# Substitutions in a nanobody designed against GlcG

The starting design was a nanobody (VHH) modelled against the GlcG protein from Alphaproteobacteria, sitting on a largely hydrophobic patch of helices and loops.

Target sequence: MVALATATQIAQTAFTEGEKHGVTVMSVVVTDAGGHIRLAMRSDSQGIFGVDTATGKARTALGFNRTSLHLSKIFTDPCAVAAITAATGGAFVPLGGGVVVQQDGVTVGAAAVSGGLPDVDEAIIVAAVEAAGLTVLR

Starting nanobody: EVQLVESGGGLVQPGRSLTLSCAASGFNDGSIIDGWYRQAPGKQRELVAAIFQRFTFYADSVKGRFTISRDNAKNSIYLQMNSLRPEDTALYYCARFTVHEDKLTSVWGQGTQVTVSS

Structure prediction before any mutation:
């Protein structure tokens, strides 16, 4: 289970990494292994759906044990997307930027960024998780 | 490979009930999303109900009247349809979407006709 101190480090590092990619308006969400929010941070100027989107990306990654970017490439059938999005009450967000967080091969949580392009959001959160000494389930 | 076979459709009077069944065969392990869709003549196919893990969805037009369920032991999906109305008349399809080893497999049944006479 990811601790609040580690989640804070991940989020702060994610904002620093975002600057390297020109993404300064974003949200970062870190969840525990059950998908419950440990920490959410949103840039002052980002709209209100940023945290919701990042939460959805993190939970989506956790629900399938794959990055949400991988899932965006797998879920190509609109009927499949409609069914799972509907069943989860809108929680299914197959867009890049969400990852499963592991320690020593054990899932301890999930983390996500929402703010830039999907590939960039994933790069930001992967770097932040790895800087905290944790691994991303790829 | 994977097949879905629907049964339970038919002609019924308004206000009556039907249970649609969808028997699945040949499935591998993975994350499984099941849905019931319907298509009335001249209309687009619409999602009626879906089930994924403990989560379910119902279209507003059927909420409170229809119930989706899954029996994993029988590898079957059901749609209990109560208080049927003429506007429920459609060809009903079950669909299963499975994510296994980085692949999405989409399988559809042939459809079963439900006709609610008025």
């Amino acid at each position: 289970m990811v601790a609040l101190a580690t989640a804070t480090q991940i989020a702060q590092t994610a904002f620093t990494e975002g600057e390297k990619h020109g993404v300064t308006v974003m949200s970062v969400v870190v969840t525990d292994a059950g998908g419950h929010i440990r920490l959410a941070m949103r840039s002052d100027s980002q709209g209100i759906f940023g945290v919701d989107t990042a939460t959805g990306k993190a939970r989506t990654a956790l629900g399938f044990n794959r990055t949400s970017l991988h899932l965006s490439k797998i879920f190509t059938d609109p009927c499949a997307v409609a069914a799972i999005t509907a069943a989860t009450g809108g929680a299914f967000v197959p867009l890049g930027g969400g990852v499963v967080v592991q320690q020593d091969g054990v899932t301890v949580g999930a983390a996500a960024v929402s703010g830039g392009l999907p590939d960039v959001d994933e790069a930001i959160i992967v770097a932040a998780v790895e800087a905290a000494g944790l691994t991303v389930l790829r | 490979e994977v097949q879905l076979v629907e049964s339970g459709g038919g002609l019924v009077q308004p206000g009556r009930s039907l249970t649609l069944s969808c028997a699945a065969s040949g499935f591998n392990d993975g994350s499984i999303i099941d849905g019931w869709y319907r298509q009335a003549p001249g209309k687009q196919r619409e999602l009626v109900a879906a089930i994924f893990q403990r989560f379910t969805f119902y279209a507003d037009s059927v909420k409170g009247r229809f119930t989706i369920s899954r029996d994993n032991a029988k590898n079957s999906i059901y749609l209990q349809m109560n208080s049927l109305r003429p506007e429920d008349t459609a060809l009903y399809y079950c669909a299963r979407f499975t994510v296994h080893e980085d692949k999405l497999t989409s399988v559809w049944g042939q459809g079963t006709q439900v006709t609610v006479s008025s």

Numbering is sequential along each chain, not an antibody scheme. All structures and outcomes were computed from predicted complexes, and nothing was measured.

The nanobody's I33, A50, F97, V99 and L104 covered a surface built around target F75, A80 and A83, while framework residues Y37 and W108 met target C79. CDR2 laid F52, F55 and F57 along the target helix from I84 to T88, and CDR1's S31 touched target F64. CDR3 added a salt bridge from D102 to target R66 and a hydrogen bond from S106 to target D77. Each step modified the best design so far, called the parent.

## 1. F97L/S106A

What F97L/S106A produced was far weaker predicted binding. In the parent's CDR3, F97 lay against target C79, A80 and A83, and S106 bonded to target D77. The variant could not be placed reliably, and this step alone could not separate the two substitutions. Neither was kept.

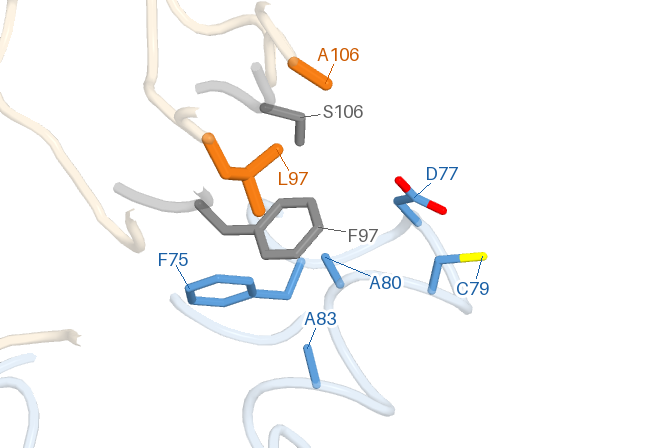
F97L/S106A near target D77, C79, A80 and A83, with old side chains gray, new ones orange and target residues blue. These views use one predicted model apiece and draw its polar contacts as dashes; only those that persist from model to model count as bonds in the text.

## 2. D102E

For D102E, predicted binding stayed about level. The longer CDR3 acid exchanged the salt bridge to target R66 for packing and a hydrogen bond with target H70. That seemed an even trade, and the parent stayed.

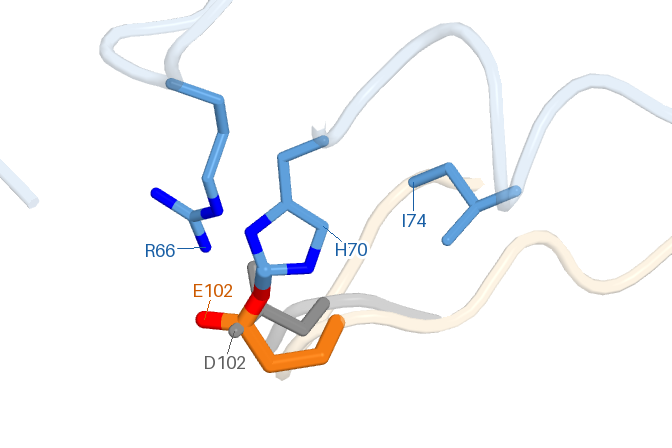
D102E with target R66, H70 and I74.

## 3. F97L

Against the target, the F97L form was predicted to perform far worse than the parent. Even with S106 intact, no dependable binding geometry emerged. The flat ring probably covered the small side chains of target C79, A80 and A83 in a way that branched leucine could not, and F97 remained.

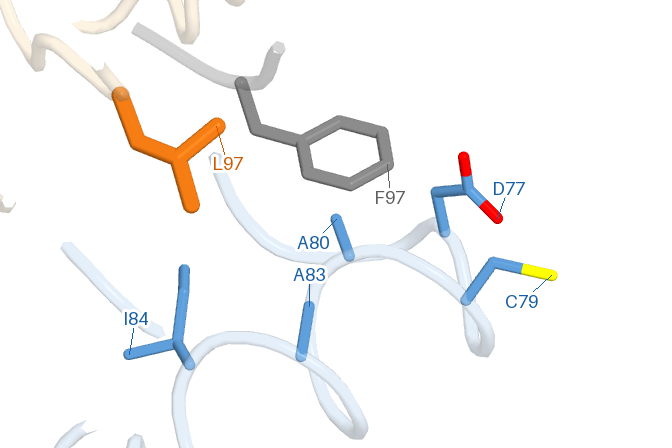
F97L with target C79, A80, A83 and I84.

## 4. F57M

F57M was likely a setback for computed binding. Methionine still reached target A86 from CDR2, but the binder's neighbouring F55 lost its contacts with target A87 and T88. The ring at 57 may have helped seat the loop against the helix. The substitution was dropped.

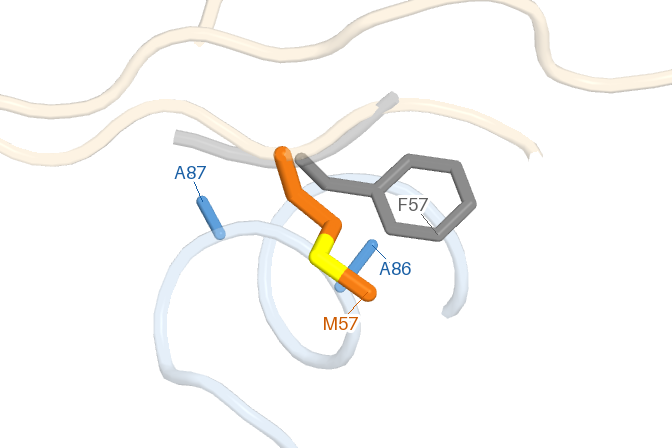
F57M beside target A86 and A87.

## 5. T56R

With T56R installed, the nanobody was predicted to be a roughly equivalent binder. Both threonine and arginine only grazed target A87, so this CDR2 position apparently had little to gain or lose. T56 was retained.

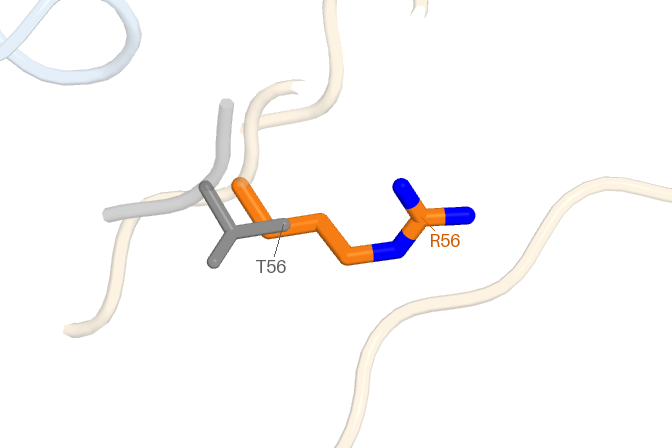
T56R, with no target residue near enough to be drawn.

## 6. F57M/D102Y

When F57M/D102Y was introduced, the modelled complex was weaker. The nanobody also docked differently: residue 57 moved from target A86 to F75 and A80, while residue 102 gave up its salt bridge to target R66 and rested on target R59. F57M had already hurt alone, but the tyrosine's share was unknown. The pair was discarded.

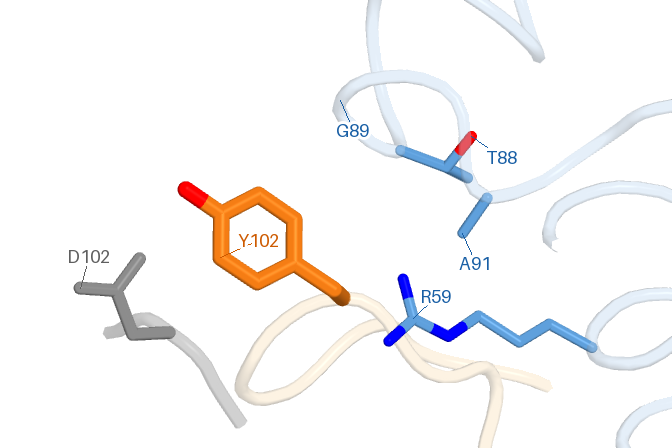
D102Y near target R59, T88, G89 and A91, with the old binder laid onto the new pose.

## 7. L104F

L104F gave weaker predicted binding. The CDR3 leucine sat against target F75 and A80, and phenylalanine additionally reached target I74 and D77, while binder F55 lost touch with target T88. The larger ring may have nudged the nanobody out of its best fit despite the added contacts. Leucine stayed.

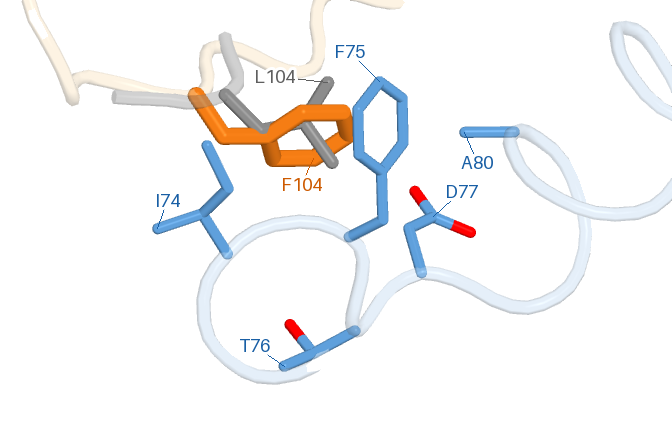
L104F among target I74, F75, D77 and A80.

## 8. F55L

For F55L, the direction of predicted binding was upward. Leucine kept this CDR2 position's contacts with target A87 and T88, although binder F52 came away from T88. The contacts did not explain the gain, though a smaller hydrophobe may have fitted the helix more comfortably. This variant became the parent.

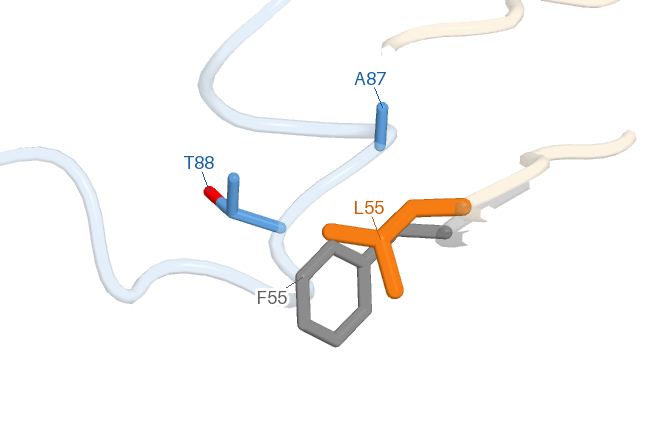
F55L against target A87 and T88.

## 9. L104E

The L104E form performed worse than the new parent in the prediction. Leucine had by now been touching target I74 as well as F75 and A80. Glutamate kept the F75 contact and hydrogen-bonded to target T76 and the backbone of T76 and D77, but brought its negative charge close to D77. Binder F97 also lost target A83. Repulsion and poorer hydrophobic packing plausibly outweighed the new bonds, and L104E was dropped.

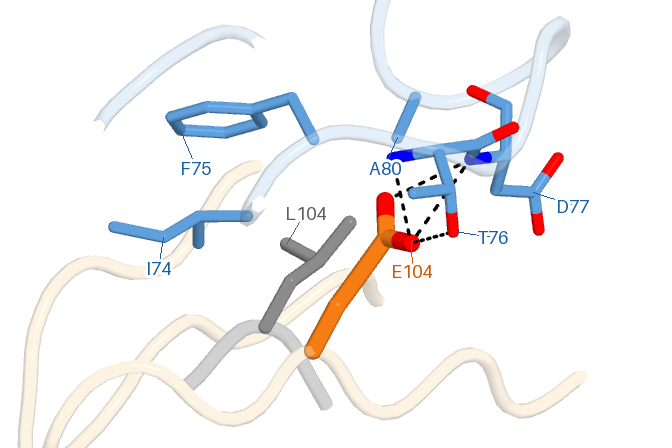
L104E with target F75, T76 and D77.

## 10. L104S

L104S was a likely loss for modelled binding. Serine replaced leucine's packing against target I74, F75 and A80 with a hydrogen bond to the I74 backbone, and the backbone of binder E101 gained one to target R66. With no charge clash to blame, the lost nonpolar surface was the probable cost. The parent was unchanged.

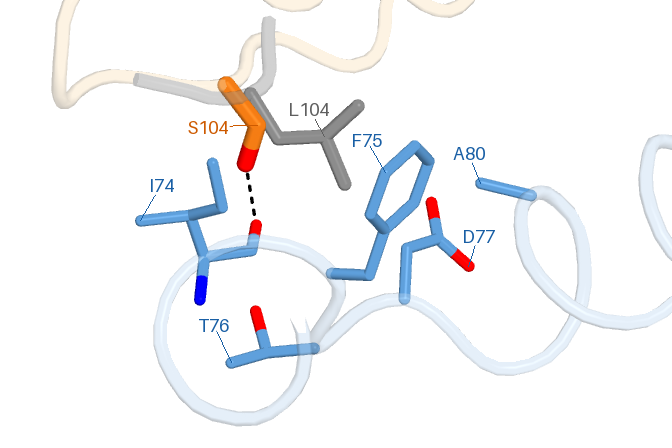
L104S with target I74, F75 and A80.

## 11. F97L

With F97L installed on the parent carrying L55, the nanobody was predicted to be a far inferior binder. Removing the ring from target C79, A80 and A83 again left no trustworthy placement. The CDR2 change had evidently not eased the dependence on F97, which stayed.

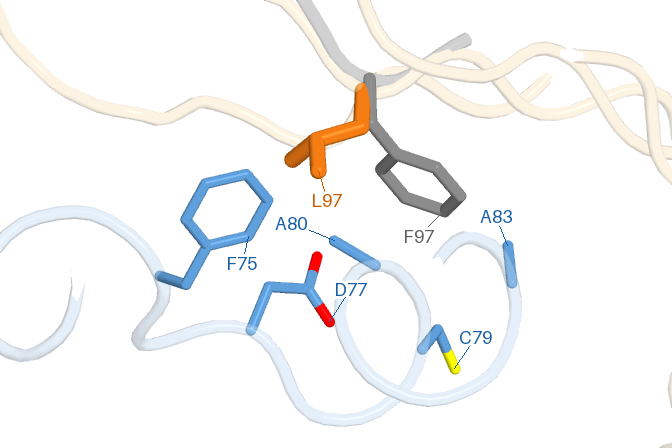
F97L near target C79, A80 and A83, with the variant laid onto the earlier design's pose.

## 12. S106R

When S106R was introduced, the computed complex was far weaker. Arginine turned serine's hydrogen bond with target D77 into a salt bridge with added packing, but binder Y37 lost its packing against target C79. The long side chain may have disturbed the neighbouring framework contact despite the matching charge. Serine was kept.

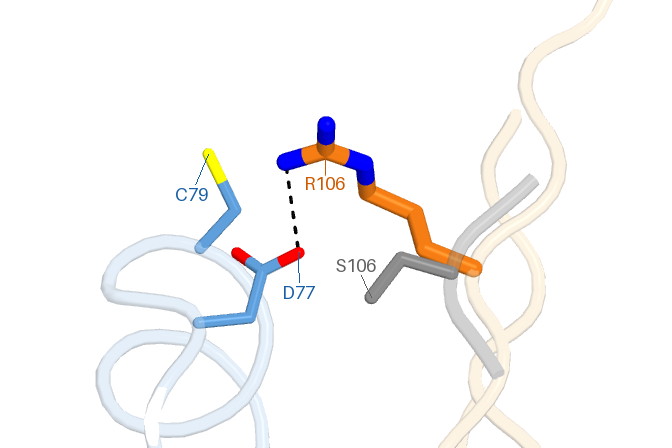
S106R beside target D77 and C79.

## 13. L104Y

What L104Y yielded was much weaker predicted binding. Like phenylalanine, tyrosine contacted target D77 alongside I74, F75 and A80, and this time binder F97 lost target A83. Extra bulk again appeared to cost packing elsewhere, so the parent stood.

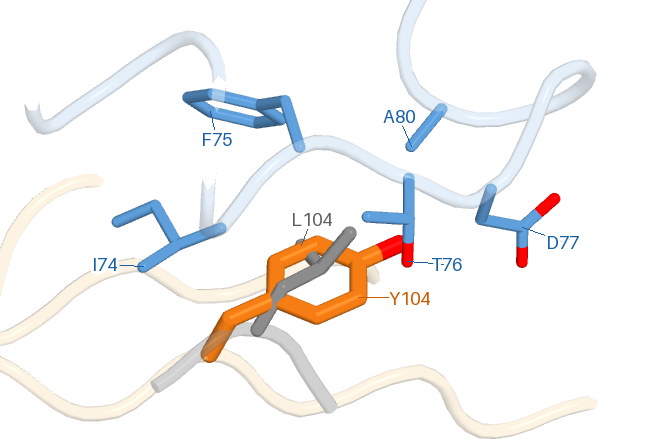
L104Y among target I74, F75, D77 and A80.

## 14. L104G

L104G sent predicted binding downward. Glycine only brushed target I74 and gave up F75 and A80. New contacts from binder V99 to target I74 and binder S106 to target D77 apparently could not make up for the missing side chain. Leucine remained.

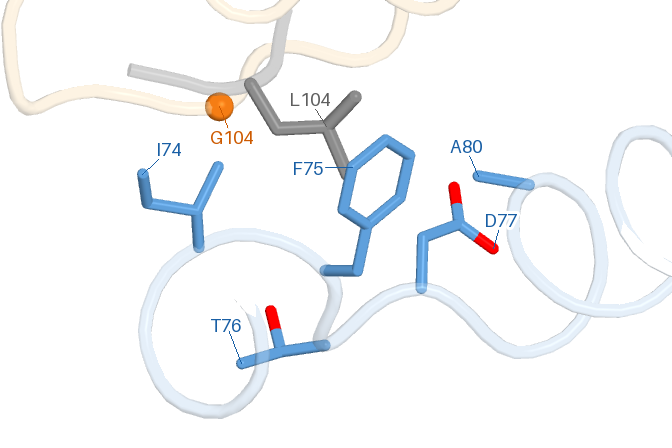
L104G with target I74, F75 and A80.

## 15. S31Y

Against the target, the S31Y form was predicted to outperform the parent. Tyrosine preserved the CDR1 contact with target F64 and added a hydrogen bond to target N65. A ring with a polar tip probably suited this pairing of an aromatic and an amide. S31Y was carried forward with F55L.

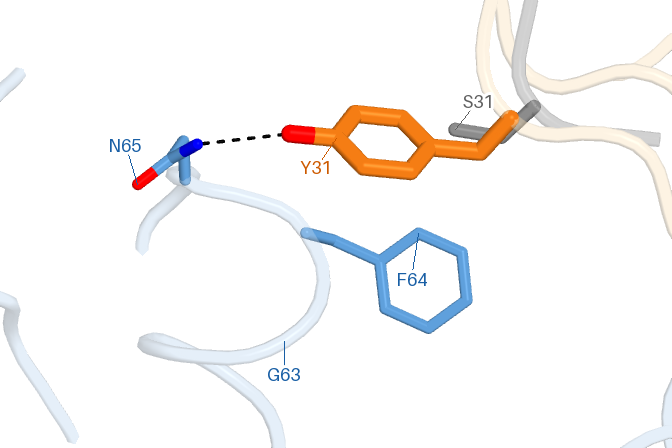
S31Y beside target G63, F64 and N65.

## 16. F57Y/T105I

F57Y/T105I was likely an improvement in predicted binding. In CDR2, tyrosine rested on target A86 as phenylalanine had, while CDR3 position 105 made no lasting target contact before or after. Binder V99 gained target R66, and binder L104 lost target A80. These shifts gave no clear explanation, and neither substitution was tried alone. Both were kept.

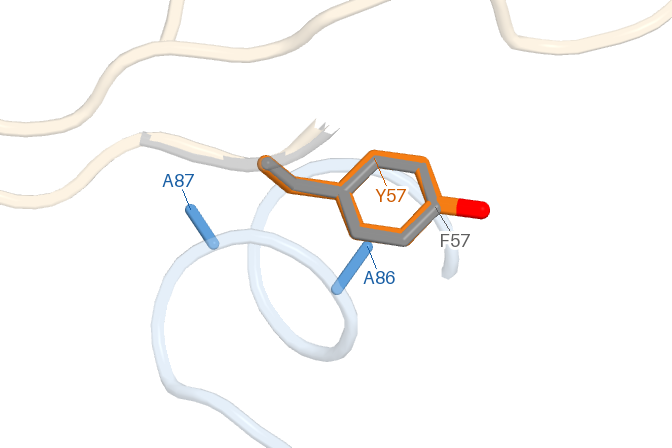
F57Y beside target A86 and A87.

## The final design and what the target wants

The best design was S31Y/F55L/F57Y/T105I, which ranked far above the start and had a confidently predicted interface.

Final sequence: EVQLVESGGGLVQPGRSLTLSCAASGFNDGYIIDGWYRQAPGKQRELVAAIFQRLTYYADSVKGRFTISRDNAKNSIYLQMNSLRPEDTALYYCARFTVHEDKLISVWGQGTQVTVSS

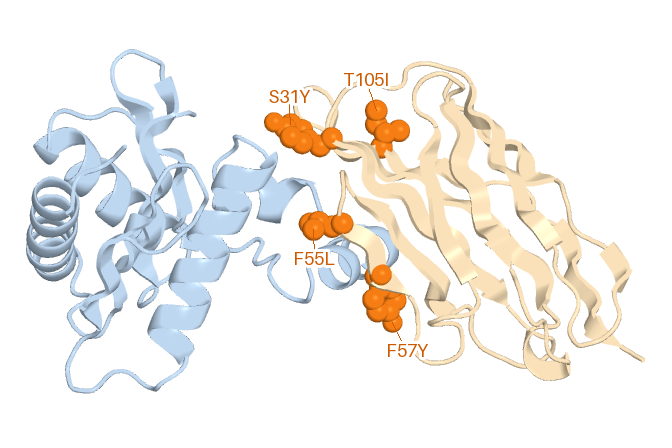
The whole final complex, with the target pale blue, the binder pale orange and side chains that differ from the start as orange spheres.

The predictions favored a closely fitted hydrophobic face over target F64, F75 and the helix from C79 to T88. Binder position 97 needed its phenylalanine, since every variant with leucine there lost a reliable placement. At binder 104, leucine beat aromatic, acidic and tiny replacements, pointing to a medium aliphatic side chain against target I74 and F75. The binder's I33, Y37, A50, F52, V99 and W108 also lined the interface but were never varied.

Around that core, the predictions favored a binder with tyrosine at 31 for target F64 and N65, leucine at 55, an aromatic ring at 57 over target A86, and serine rather than arginine at 106 beside target D77. T56R and D102E made little difference. The changes to avoid were methionine at 57 and added bulk or charge at 104 and 106, where extra contacts, even a salt bridge, came with weaker predicted binding.